User: The target is a nucleotidyltransferase domain-containing protein from a Spirochaetaceae bacterium.

Target sequence: MSGDTTVVVSDEFRADVERAIEVLRSEGAKEIYVFGSIVEPESQRSPSDLDLAVSGLPPERFFHVHGVLLGELEHEFDLVDLDQDSRFVRALREWGTLERVG

Starting minibinder: GRRFFQRIFKRLRKMDTKEVLEALRDLIKKVSSSVFENESAAKYVFGFIYAASRRIKDSEDRGRLLRLARDLVERFKKAGVDTERFEWALRDMQ

Here is the predicted structure of the unmutated complex.
Amino acid sequence: MSGDTTVVVSDEFRADVERAIEVLRSEGAKEIYVFGSIVEPESQRSPSDLDLAVSGLPPERFFHVHGVLLGELEHEFDLVDLDQDSRFVRALREWGTLERVG
Amino acid sequence: GRRFFQRIFKRLRKMDTKEVLEALRDLIKKVSSSVFENESAAKYVFGFIYAASRRIKDSEDRGRLLRLARDLVERFKKAGVDTERFEWALRDMQ
Repeated sequence: MSGDTTVVVSDEFRADVERAIEVLRSEGAKEIYVFGSIVEPESQRSPSDLDLAVSGLPPERFFHVHGVLLGELEHEFDLVDLDQDSRFVRALREWGTLERVG
Repeated sequence: GRRFFQRIFKRLRKMDTKEVLEALRDLIKKVSSSVFENESAAKYVFGFIYAASRRIKDSEDRGRLLRLARDLVERFKKAGVDTERFEWALRDMQ
């Protein structure tokens, strides 16, 4: 239910999350998530990155989108393609907390 | 730490072609001397190469950039990194 980033992130990340959603959707992404420190309890108030995960993004657009975000986002970020076949993606899907934001 | 890549990106945007190519070569050497299982760093470095490819027009300089990109992709393949997205981007750069 909750895709509301207000509950789990500060206002300074909110603008970057909204911008990332706009960029990712404009390039064909179907599902957009946040994960990592920004979805953890407020007692861990020092998230260092905006950790983004996406599904449905055409593979050939990944580095184009990554480059746009490099120029537009205020904070450092990671963009993870959930359609990638890797140990990290499998672990994220099995053990991680993914919160849908778009 | 993580502000490292944002700071590098800002510097690269202001560099001329010779400076960009030299900086990327040095960055790739630094990344290659570390554990290649860090996919985030690989994405940033390749992202810098990709961004440079959109600004560099001279065919010889583009050839040098493509050589750097191919070298990085090969090193990541050897380290077991999934390079599908990198290879798509490499094709698009040509």

What is the site like?

Advisor: The target offers a hydrophobic helical face, including Phe62, Phe63 and Leu70, beside acidic Asp49, Glu76, Asp78 and Asp81. The binder meets it with helices 1, 3 and 5. All structures and outcomes here are predictions, with no experiments behind them.

User: Would K43Y+Y50L+D82L make the binder better?

Advisor: Probably not; it looks far worse. Binder Lys43 starts with a salt bridge to target Asp78, Tyr50 rests against target Phe63 and His64, and loop residue Asp82 meets target Gln84. The variant has no reliable placement, and no single mutation can be blamed.

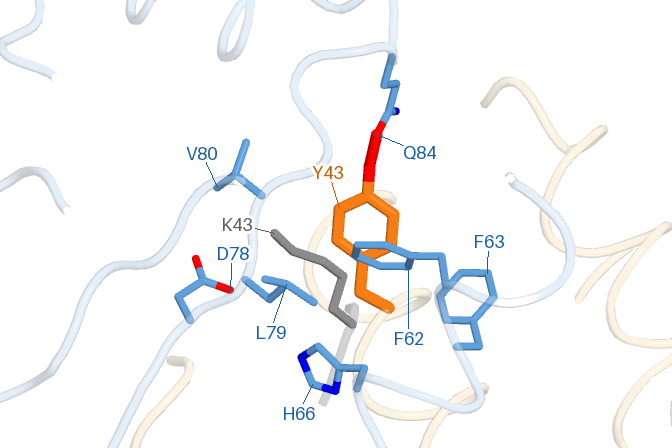
K43Y near target Phe62, Phe63 and Asp78, with the old side chain gray, the new one orange and target residues blue. Here and below, any dashes link polar atoms that lie close in one sampled model; the text follows the consensus of the predictions, so the two can differ.

User: Would R2F+A89S be a step backward?

Advisor: Yes, predicted binding worsens. Phenylalanine cannot reproduce binder Arg2's salt bridge to target Asp49, and serine adds polarity where binder Ala89 touches target Phe63. Either could matter, but the new arrangement is uncertain.

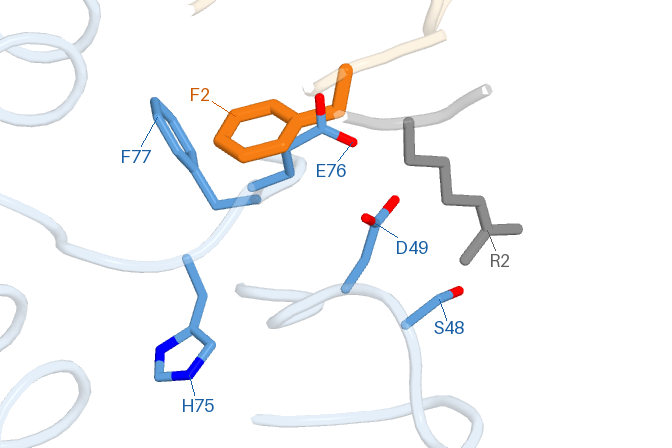
R2F, overlaid on the earlier pose, near target Asp49 and Glu76.

User: Does E84R favor binding or disfavor it?

Advisor: The prediction disfavors it. Binder Glu84, in helix 5, only grazes target Pro59, and the charge-reversed variant cannot be placed confidently. The contacts don't explain this loss.

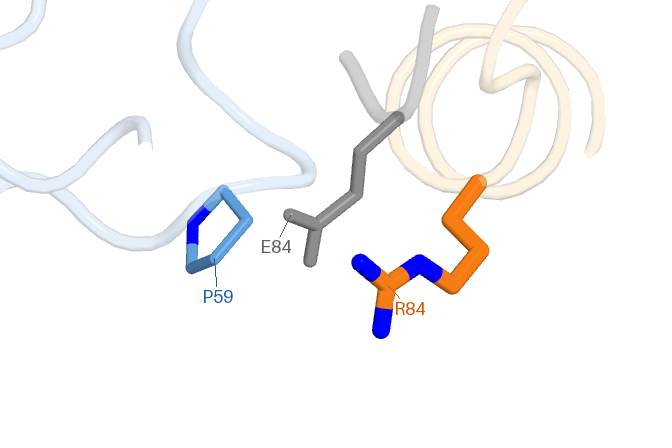
E84R beside target Pro59.

User: Is R85N+F86S expected to enhance or reduce affinity?

Advisor: It is expected to enhance it, and this becomes the working design. In binder helix 5, Asn85 replaces arginine's salt bridge to target Asp81 with a hydrogen bond and lies against target Phe62 and Phe63. Binder Ser86 only brushes that Phe63, while binder Arg3 gains a salt bridge to target Glu74. Smaller side chains may let the helix settle better, though neither mutation is tested alone.

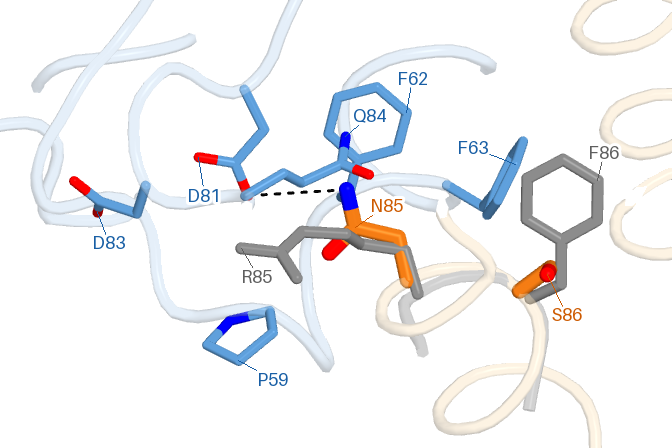
R85N+F86S near target Phe62, Phe63 and Asp81.

User: Any binding penalty from Q6M+Y44D?

Advisor: Yes, a large predicted penalty, with no dependable pose. Binder Gln6 and Tyr44 both touch target Leu70 and hydrogen-bond to the target backbone, at His75 and Phe77 respectively. The mutations probably sacrifice those bonds, and aspartate may be repelled by the target's nearby acids.

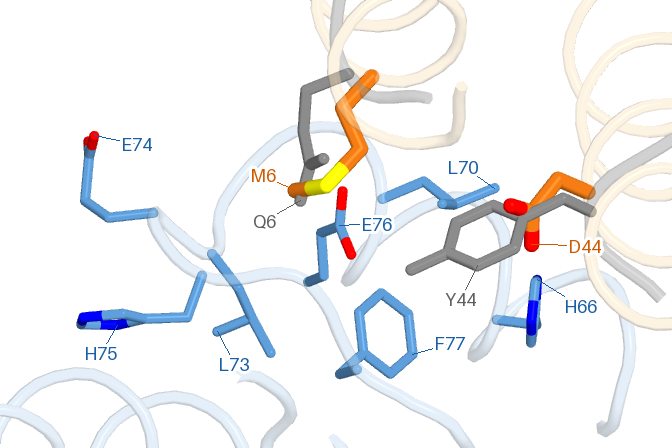
Q6M+Y44D near target Leu70, His75 and Phe77.

User: Does F46Y strengthen or weaken the complex?

Advisor: It greatly weakens the modelled complex. Binder Phe46, in helix 3, sits against target Phe63. Tyrosine adds only a hydroxyl, which may be costly to bury without a partner, but there is no trustworthy pose to check.

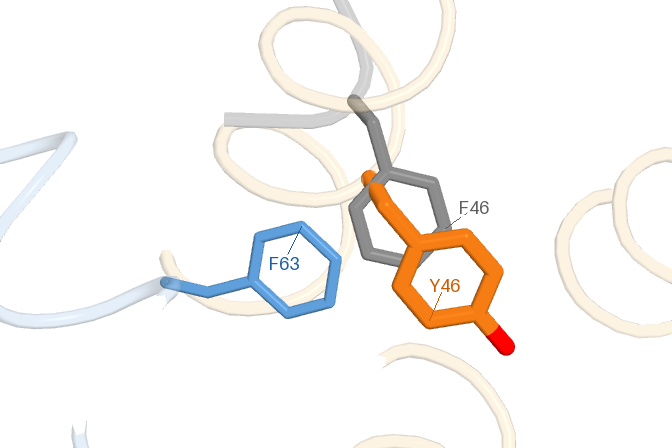
F46Y beside target Phe63.

User: Would G1S improve the binder?

Advisor: Probably not; it looks worse. The binder's terminal glycine skims target Glu76, while serine makes no lasting contact. Binder Arg3 also loses its bonds to target Glu74, suggesting that this end of the chain shifts.

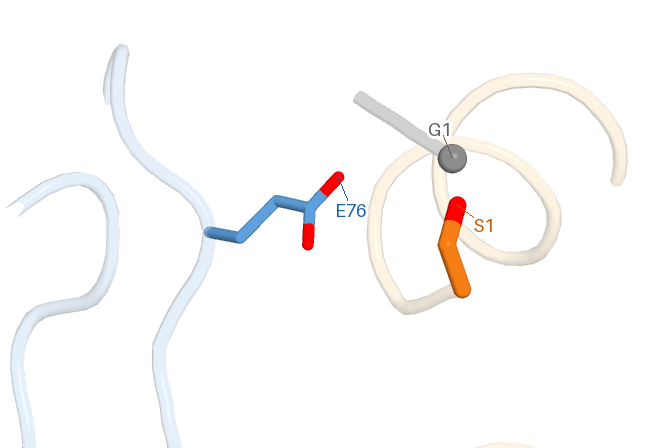
G1S near target Glu76, with the old binder overlaid on the new pose.

User: Would F5W+G47W set the binder back?

Advisor: Yes, predicted binding worsens sharply. Binder Phe5 makes a backbone hydrogen bond to target Glu76, and binder Gly47 lightly touches target Phe63. Tryptophan may be too bulky at either position, though the variant's placement is unresolved.

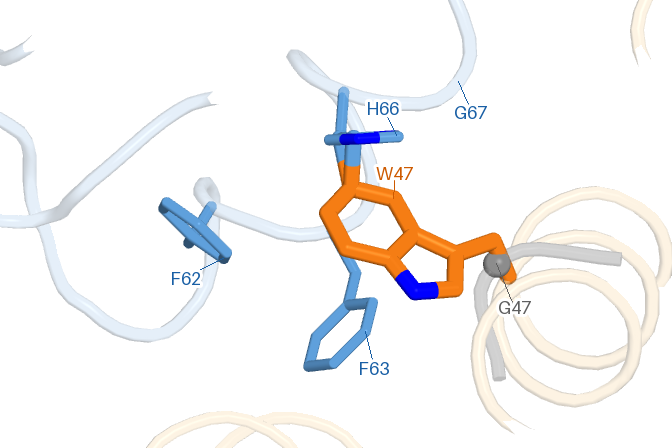
G47W near target Phe63, His66 and Gly67.

User: Is K43H favorable or unfavorable for binding?

Advisor: Unfavorable, as modelled. Binder Lys43 pairs with target Asp78 and hydrogen-bonds to the backbone of target Leu79. Histidine, shorter and mostly neutral, makes neither bond and leans on target Phe63 instead, apparently a poor exchange.

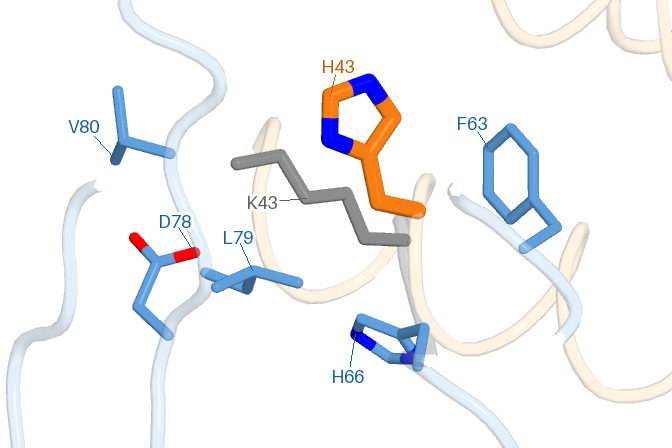
K43H near target Phe63, Asp78 and Leu79.

User: Should F5L raise or lower affinity?

Advisor: It is expected to lower it greatly. Binder positions 4 and 5 both lose backbone hydrogen bonds to target Glu76, although binder Arg2 gains salt bridges. Leucine has the same backbone groups, so the ring may act indirectly by positioning helix 1.

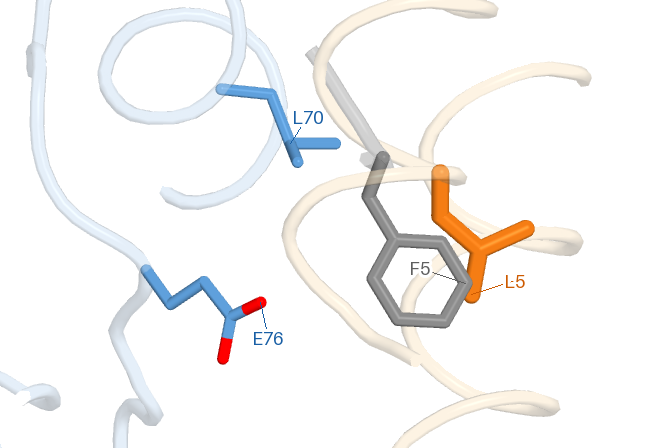
F5L near target Leu70 and Glu76.

User: Does Y50N carry a binding penalty?

Advisor: Yes, a heavy one is predicted. Binder Tyr50, in helix 3, covers target Phe63 and His64. Small, polar asparagine probably cannot replace that broad surface, though its own contacts are uncertain.

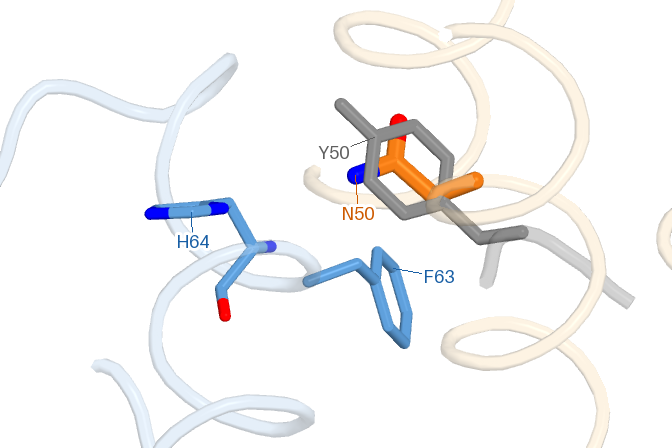
Y50N beside target Phe63 and His64.

User: Is the complex stronger or weaker with Y44V?

Advisor: Weaker, by prediction. Binder Val44 keeps tyrosine's contacts with target His66 and Leu70 but loses both the packing and the backbone hydrogen bond at target Phe77. Reach and a hydrogen-bond donor seem useful here.

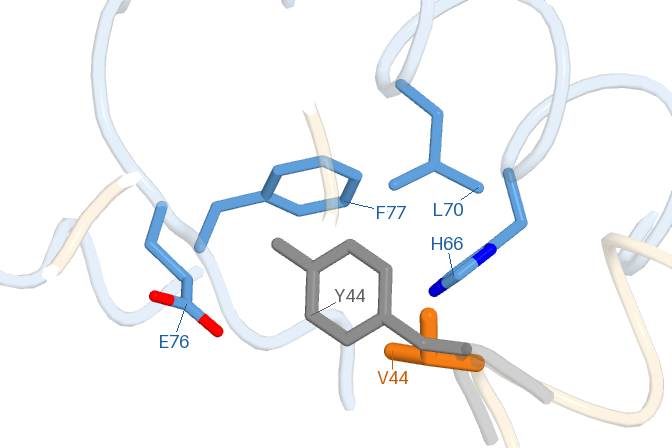
Y44V near target His66, Leu70 and Phe77.

User: Would F5H make a better binder?

Advisor: Probably not; this design looks worse. Binder His5 loses the backbone bond to target Glu76, and binder Arg3 lets go of target Glu74. Both also happen with leucine, so phenylalanine may hold helix 1 in a way neither replacement matches.

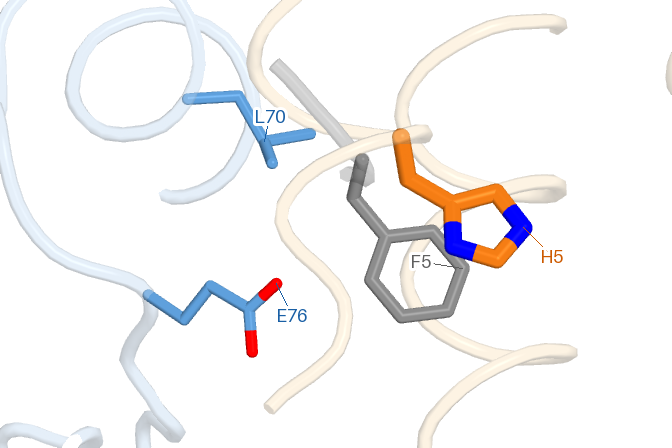
F5H near target Leu70 and Glu76.

User: Would Y44R be a step backward?

Advisor: No, a predicted step forward, and it joins the working design. Binder Arg44 gives up tyrosine's packing but keeps the bond to target Phe77's backbone and adds salt bridges to target Asp49, Glu76 and Asp78. Binder Lys43 loses its own polar bonds. A long, positive donor appears to suit this acidic patch, consistent with the poorer valine and aspartate designs.

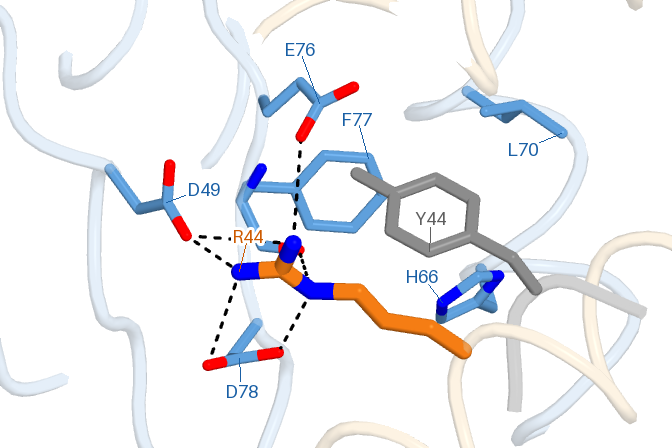
Y44R near target Asp49, Glu76, Phe77 and Asp78.

User: Does F9M+S40F+G47T favor binding or disfavor it?

Advisor: It favors binding in the prediction, and all three enter the working design. Binder Met9 stays on target Leu70 while trading target Gly71 for Gly67. Binder Phe40 exchanges serine's hydrogen bond to target Asp78 for hydrophobic contact with target Val80 and Phe88. Binder Thr47 hydrogen-bonds to target His66, which glycine hardly reached. Any of these could outweigh binder Arg44's lost bridges to target Asp49 and Glu76.

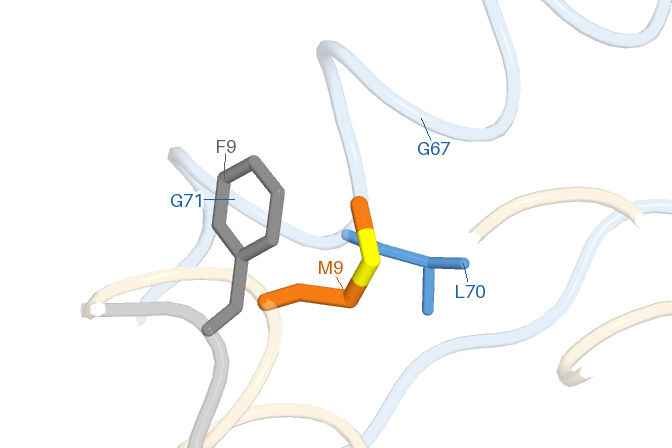
F9M near target Gly67, Leu70 and Gly71.

User: Is D16N+A51N expected to enhance or reduce affinity?

Advisor: It is expected to do neither, so the working design stays. Neither original binder residue holds a target contact. Binder Asn51 adds a hydrogen bond to target Phe63's backbone, but binder Lys43 and Ala89 leave that residue, perhaps cancelling the gain. The binder's loop residue Asn16 remains uninvolved.

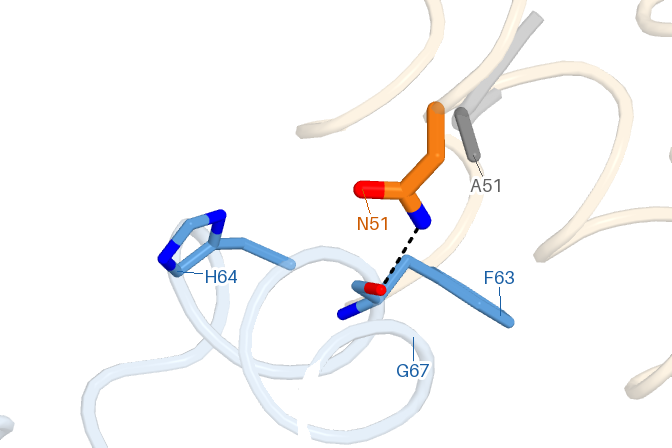
A51N near target Phe63, His64 and Gly67.

User: Any binding penalty from Y50L?

Advisor: Yes, a computed penalty. Binder Leu50 retains target Phe63 but loses His64, and binder Ala89 also slips off target Phe63. As with asparagine, the likely shortcoming is the absence of a ring broad enough to span both residues.

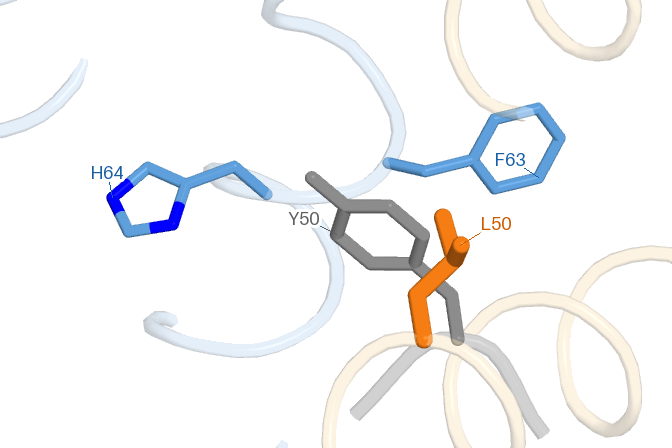
Y50L beside target Phe63 and His64.

User: Does F36S+E84N+A89L strengthen or weaken the complex?

Advisor: It is predicted to weaken it severely, leaving no credible pose. Binder Glu84 and Ala89 touch target Pro59 and Phe63 respectively, while binder Phe36 has no stable target contact. Leucine might crowd the interface, or serine might loosen the binder's fold, but the effects cannot be separated.

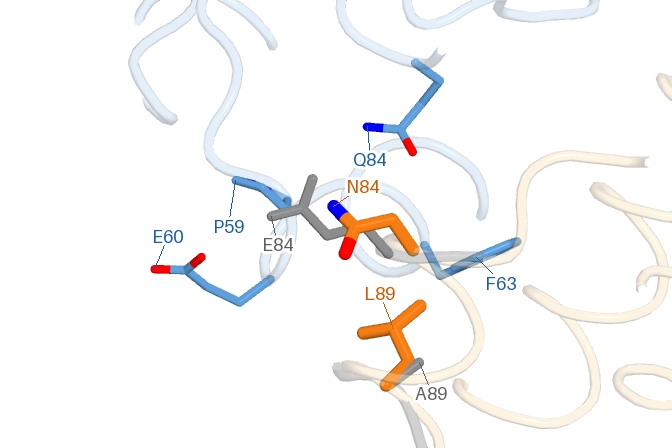
E84N+A89L, overlaid on the earlier pose, near target Pro59 and Phe63.

User: Which design is best overall?

Advisor: The one carrying F9M+S40F+Y44R+G47T+R85N+F86S. It is predicted to be far better than the start, with a confidently modelled interface.

Its sequence: GRRFFQRIMKRLRKMDTKEVLEALRDLIKKVSSSVFENEFAAKRVFTFIYAASRRIKDSEDRGRLLRLARDLVERFKKAGVDTENSEWALRDMQ

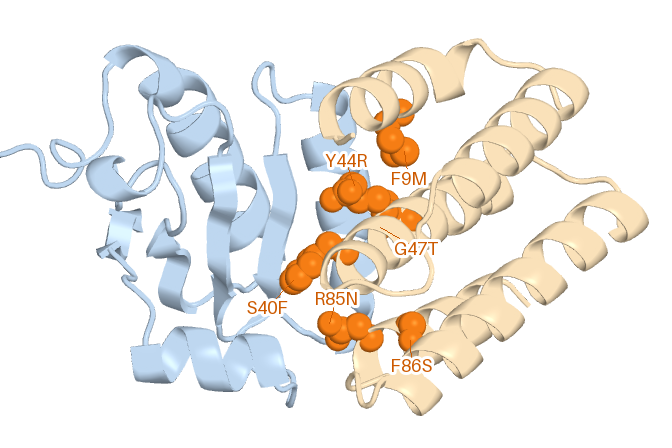
The whole final complex, with the target pale blue, the binder pale orange and mutated side chains as orange spheres.

User: What does this target want from a binder?

Advisor: The predictions favor surrounding target Phe63 with binder Phe46 and Tyr50 and the smaller Asn85, Ser86 and Ala89. At the target's acidic edge they favor long, positive side chains, binder Arg2 and Arg44, with binder Gln6 bonding to the target backbone. They also favor hydrophobic binder Met9 and Phe40 together with hydrogen-bonding Thr47, although that trio, like the pair at 85 and 86, is supported only as a group.

On the binder, they argue against replacing Phe5 with leucine or histidine, adding a hydroxyl to Phe46, shrinking Tyr50, putting histidine at 43 or a short side chain at 44, and reversing the charge at 84.